User: What is the target, and where is the site?

Expert: It is part of vitellogenin-6, a yolk protein of Caenorhabditis elegans. The site spans several strands and their neighbouring loops.

User: Here is the target: ANCVVKSTKINTFDQVAYRNQFTPCYSVLAKDCGSEKSEPRFVVLMKKINEKKEWKNVKVVYGENEIEMYKTEEGLICRVNGEEIEYQPESEIEKKQYNIIWLNKNTLKFDSDDVTVQFDGVNARIHLSALYRNQQCGLCGHYDNEKETEFYDAENQENTIPKFAKSYLYKDSKCN

And the starting nanobody, numbered sequentially: QVQLVESGGGLVQPGGSLRLSCAASGFKFSSYAMNWVRQPPGKGLEWVSGISKSGGSTTYADSVEGRFTIIRDNDKKMVYLQMTSLKTEDTAVYYCARDLYYDFETGSYAMDVEGQGTQVTVSS

Modelled complex:
Amino acid sequence: ANCVVKSTKINTFDQVAYRNQFTPCYSVLAKDCGSEKSEPRFVVLMKKINEKKEWKNVKVVYGENEIEMYKTEEGLICRVNGEEIEYQPESEIEKKQYNIIWLNKNTLKFDSDDVTVQFDGVNARIHLSALYRNQQCGLCGHYDNEKETEFYDAENQENTIPKFAKSYLYKDSKCN
Amino acid sequence: QVQLVESGGGLVQPGGSLRLSCAASGFKFSSYAMNWVRQPPGKGLEWVSGISKSGGSTTYADSVEGRFTIIRDNDKKMVYLQMTSLKTEDTAVYYCARDLYYDFETGSYAMDVEGQGTQVTVSS
Repeated sequence: ANCVVKSTKINTFDQVAYRNQFTPCYSVLAKDCGSEKSEPRFVVLMKKINEKKEWKNVKVVYGENEIEMYKTEEGLICRVNGEEIEYQPESEIEKKQYNIIWLNKNTLKFDSDDVTVQFDGVNARIHLSALYRNQQCGLCGHYDNEKETEFYDAENQENTIPKFAKSYLYKDSKCN
Repeated sequence: QVQLVESGGGLVQPGGSLRLSCAASGFKFSSYAMNWVRQPPGKGLEWVSGISKSGGSTTYADSVEGRFTIIRDNDKKMVYLQMTSLKTEDTAVYYCARDLYYDFETGSYAMDVEGQGTQVTVSS
């Protein structure tokens, strides 16, 4: 199943649609919330980066790697662990656990066995492995084929959509 | 030069089975997720199934889930689509693609690379 995230609308893994406004602070779109792990295998984050334009920044934390994708006036930028990589169509990039693919000049894909993220600077499509059924949480829902629990917050409590969304704001020193 | 060659299509009655094959060359096959897409007569492309680079994750369109199985063999650089319980609605040209782009405005897919495809016709 896919989660489709547009500027003001999210369609979750369980096909529940709702409106959401991104802020300059990261929100968790999807993460590994498996009960048997101390560290998530992946976290997918999104924030707004320009008030007048619908531009977003997507960050994928995958193992020890941090992949950041965002749009600028000069185009779509990808950084891996802080280092910018350049657009090269048809280029082969060998990675041990994931691959980063320029689908075209304006669209990137992060690809792994656990999670796939397609991003065009504004919108994201997130695909999860079936292994994460009942083990995923975030603004994309719980991937449990149950619409009644879709808006349970990060502490697994039923909430209104605004409280649900606030519970997935990613903590850092500048955002609370 | 990237090349994808589809085969295994044919004429089959409803309820029948077919196995499609896709031979890949000209790129590091094991580094890419692979997809099957199809084009029904007079319609645009629709996504059918995808498989992660290792084969550990598979996905299916709702219309084919439970009937189709995607499989890959990275040593042979092959991807397969095992189709069972075929319906007349499955009639289409089937293509494999390494990169599949989702168009957020239309909600549909476009292929990055395409071969000539293989025709599947399901009719009584």

How are its mutants judged?

Expert: Every structure and outcome is computed, not measured. Each mutant is compared with the current lead, the best design so far.

User: The starting nanobody has no reliable placement on the target. What's the verdict on A33→D + L100→S + S108→T?

Expert: Favourable: predicted binding improves greatly, making this the current lead. Binder S100 grazes target L103, while D33 and T108 make no lasting contact. These contacts don't explain the gain, and no single mutation can be credited.

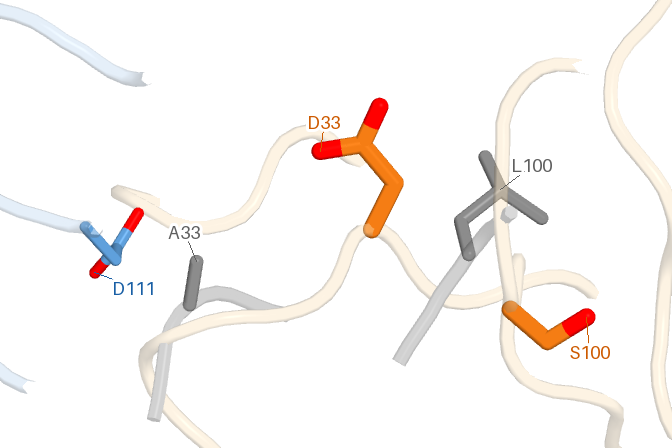
L100→S + A33→D with target D111, showing old side chains in gray, new ones in orange and target residues in blue. Throughout, dashed lines are the polar contacts of just the one model drawn; some don't hold up in repeat predictions, and the text doesn't count them.

User: Binder K28 lies against target E90, I93, E94, N99 and I101, and hydrogen-bonds to E90, S91 and I93. True or false: K28→T would impair recognition?

Expert: False; predicted recognition stays about level, and the lead is unchanged. Threonine keeps only the contacts with target I93. Binder G26 and S30 lose hydrogen bonds, but new packing by K77 and F104 may compensate.

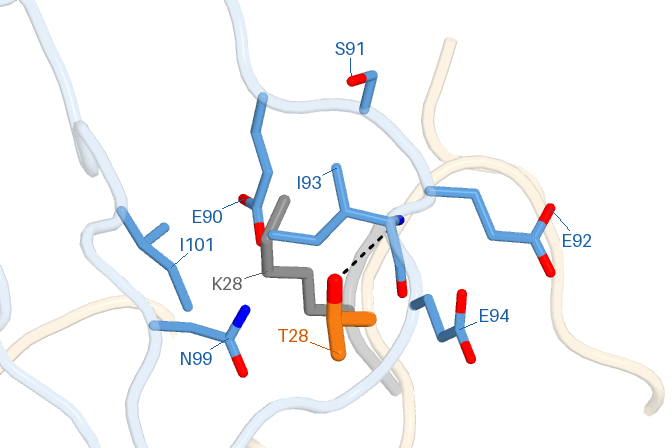
K28→T with target E90 to E94, N99 and I101.

User: Binder F29 has a backbone hydrogen bond to target E94. Is the F29→R mutant tighter or looser?

Expert: Far looser in the prediction, with no reliable placement, so F29 stays. This phenylalanine usually points into a nanobody's core, so a charge may disrupt the first binding loop.

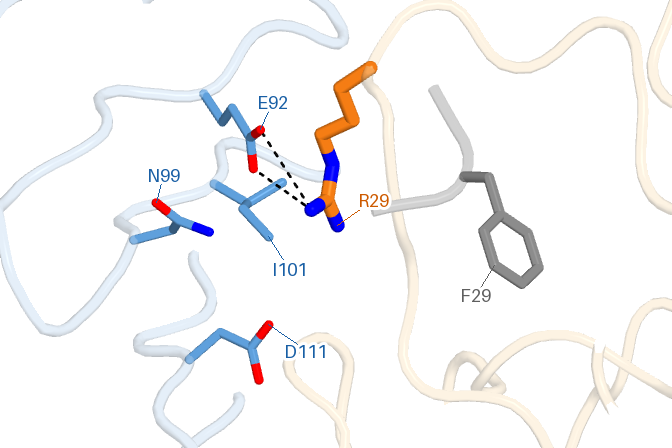
F29→R, with the old binder overlaid on the new pose, beside target E92, N99, I101 and D111.

User: Binder K28 lies along the target's E90 to E94 loop, S30 hydrogen-bonds to E94, and S57 has no stable partner. What's the verdict on K28→T + S30→R + S57→E?

Expert: Neutral: predicted binding is about unchanged, and none is kept. T28 bonds to the backbone of target S91 and I93, R30 to that of I93 and E94, and E57 brushes A130. New R30 packing against E94 and K95 may offset the packing lost with lysine.

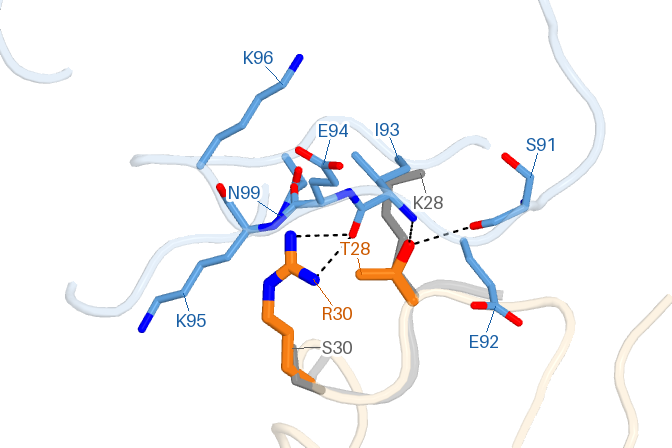
K28→T + S30→R with target S91 to K96 and N99.

User: Binder S30 bonds to target E94, while G56 and A110 lack lasting contacts. True or false: S30→R + G56→D + A110→Y would impair recognition?

Expert: False; recognition is predicted to improve, and this becomes the current lead. R30 keeps the backbone bond to target E94 and adds packing and a salt bridge, while D56 and Y110 find no stable partner. Charge pairing plausibly helps, though its effect isn't isolated.

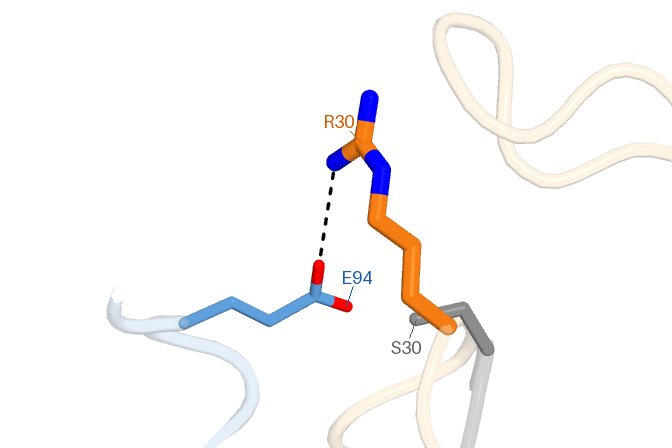
S30→R with target E94.

User: Given that salt bridge from binder R30 to target E94, is R30→K tighter or looser?

Expert: Slightly looser, as modelled, so R30 stays. Lysine retains the bridge and packing, but binder positions 29 and 30 lose their backbone bonds to E94. Arginine may seat this loop a little better.

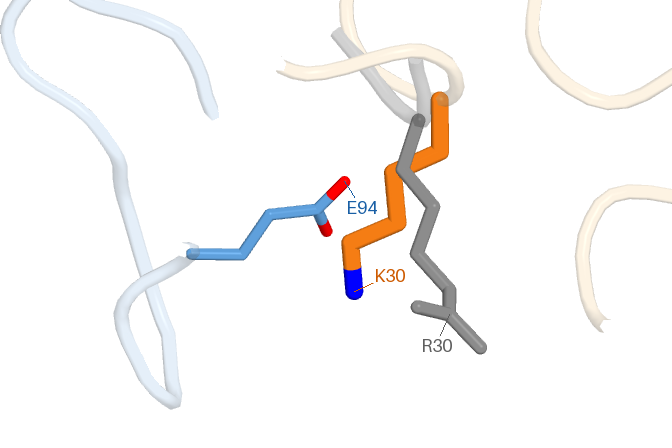
R30→K with target E94.

User: Binder S100 only grazes target L103. What's the verdict on S100→K?

Expert: Unfavourable, with much weaker predicted binding, so it is dropped. Lysine also just grazes L103. Binder K28 gains a salt bridge to target E94, but G26, F27 and K28 lose contacts with E92 or E90, suggesting that the first loop shifts.

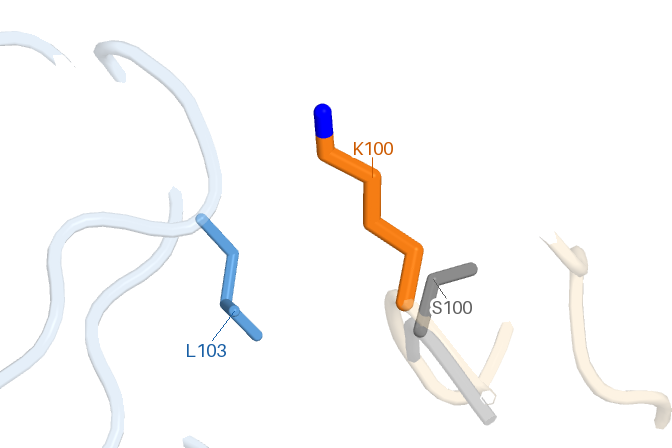
S100→K with target L103.

User: From that same light contact, S100→R would impair recognition. True or false?

Expert: True, predicted recognition suffers greatly, and S100 stays. Arginine pairs with target E90 and bonds to the L103 backbone, while binder R30 gains salt bridges. Yet the same three first-loop contacts disappear, which may outweigh these additions.

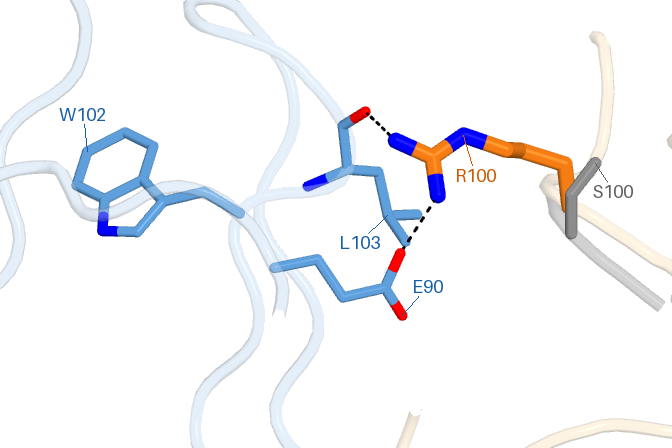
S100→R with target E90, W102 and L103.

User: Binder K28 both hydrogen-bonds to the target loop and rests against it. Is K28→I tighter or looser?

Expert: Tighter, by prediction, and it becomes the current lead. Isoleucine nestles against target E92, I93, E94, N99 and I101 without lysine's hydrogen bonds, and binder F29 and R30 lose backbone bonds to E94. A branched hydrocarbon probably suits the nonpolar I93 and I101 enough to outweigh those losses.

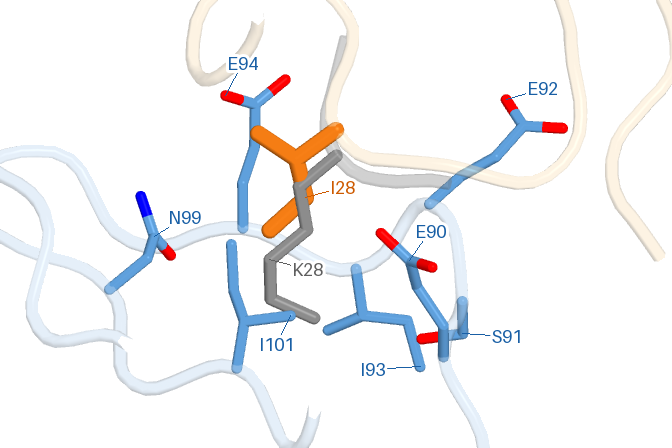
K28→I with target E90 to E94, N99 and I101.

User: Binder D99 and Y110 have no lasting contacts, and S100 brushes target L103. What's the verdict on D99→E + S100→R + Y110→A?

Expert: Neutral: computed binding is about the same, so the lead stands. R100 bonds to the L103 backbone, E99 and A110 stay unengaged, and binder F27 and Y32 lose packing against target E90. The tolerance for arginine could come from I28 or the accompanying mutations.

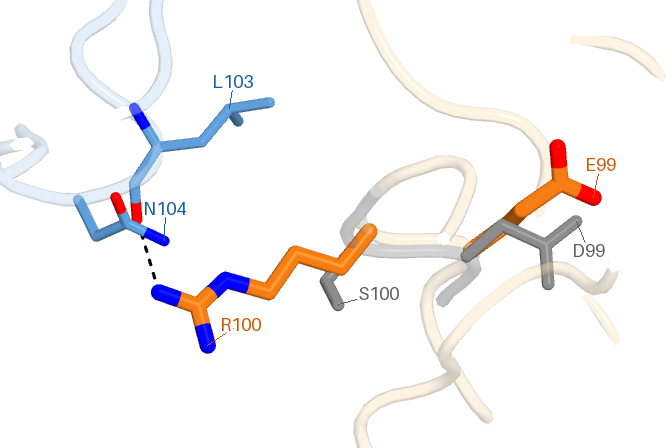
S100→R + D99→E with target L103 and N104.

User: Binder S31 hydrogen-bonds to target K109 and D111, while Y101 skims L103, N104 and Q118. True or false: S31→Y + Y101→Q would impair recognition?

Expert: True; predicted recognition falls sharply, no reliable placement remains, and both are dropped. Tyrosine may be too bulky for serine's place against D111, though Y101→Q could also be responsible.

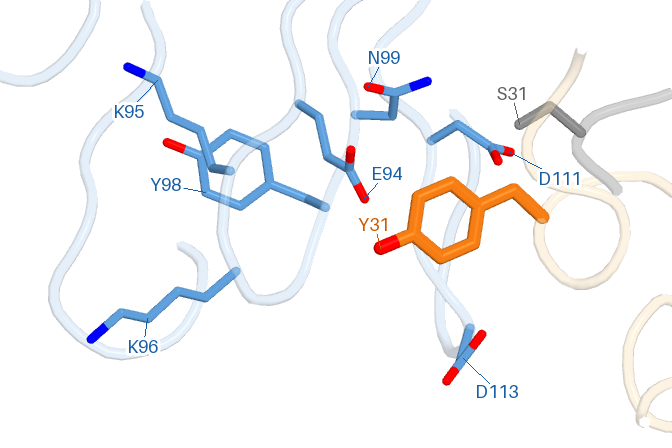
S31→Y with target E94 to K96, Y98, N99, D111 and D113.

User: Of binder D99, S100 and Y110, only the serine brushes the target. Is D99→E + S100→K + Y110→A tighter or looser?

Expert: Neither; predicted affinity roughly matches the current lead, which stays. K100 skims target L103, and the other two make no lasting contact. Lysine's effect here apparently depends on the surrounding sequence too.

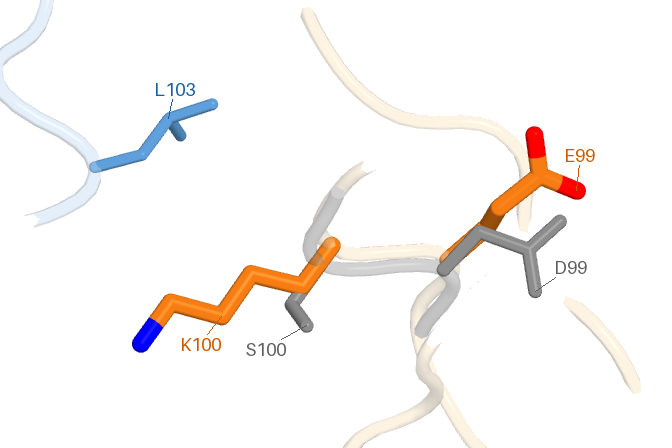
S100→K + D99→E with target L103.

User: Binder D56 has no stable partner on the target. What's the verdict on D56→I?

Expert: Unfavourable: modelled binding is far weaker, so D56 stays. Isoleucine has no partner either, but binder I28 slips from target E92 and E94 toward E90, and G26 loses its bond to E92. The effect seems indirect, and the contacts don't reveal its cause.

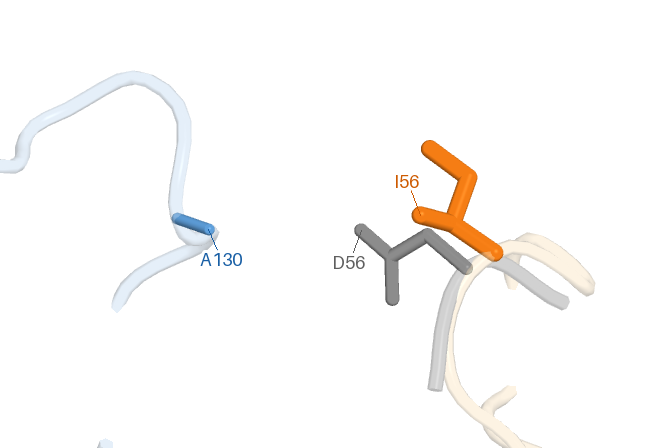
D56→I with target A130.

User: Binder I28 rests against target E92 to E94, N99 and I101, D99 is unengaged, and S100 grazes L103. True or false: I28→T + D99→E + S100→K would impair recognition?

Expert: True, recognition is predicted to weaken, so none is kept. T28 bonds to the backbone of target S91 and I93 but lacks isoleucine's packing. E99 and K100 add no contacts, and binder Y32 loses packing against E90. Position 28 is the likeliest cause, though it isn't isolated.

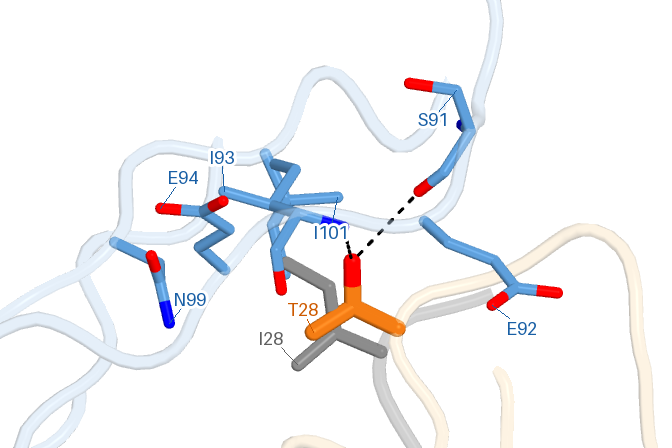
I28→T with target S91 to E94, N99 and I101.

User: Which design is best overall?

Expert: The one carrying K28→I + S30→R + A33→D + G56→D + L100→S + S108→T + A110→Y, which has a confidently modelled interface and far better predicted binding than the start.

Its sequence is: QVQLVESGGGLVQPGGSLRLSCAASGFIFRSYDMNWVRQPPGKGLEWVSGISKSGDSTTYADSVEGRFTIIRDNDKKMVYLQMTSLKTEDTAVYYCARDSYYDFETGTYYMDVEGQGTQVTVSS

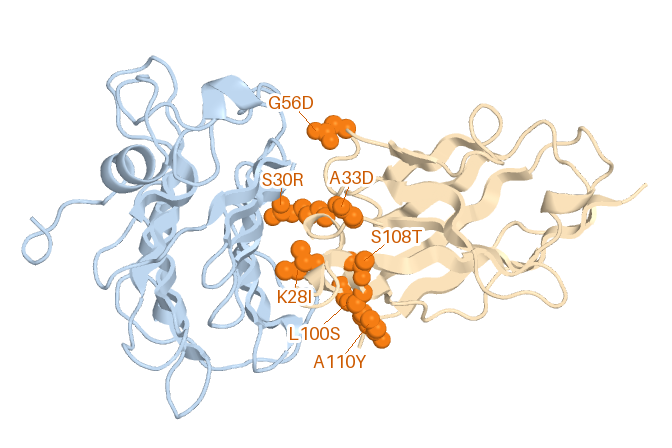
The final complex, with the target pale blue, the binder pale orange and side chains that differ from the start as orange spheres.

User: What does this target want from a binder?

Expert: The predictions favour positive charges facing its acidic residues: binder R30 with target E94 and D113, K53 with D111, K77 with E92, and R98 with E90. They also favour a branched hydrophobic residue at binder position 28, against target I93 and I101.

Aromatics supply further packing, with binder F27 and Y32 on target E90, Y102 and F104 on V4 and R125, and Y109 on R125. Binder G26 and the small, polar S31 add hydrogen bonds.

The predictions argue against arginine at binder position 29, isoleucine at 56, and S31→Y + Y101→Q. Serine is the safer choice at 100, where mutants with long basic side chains are at best neutral.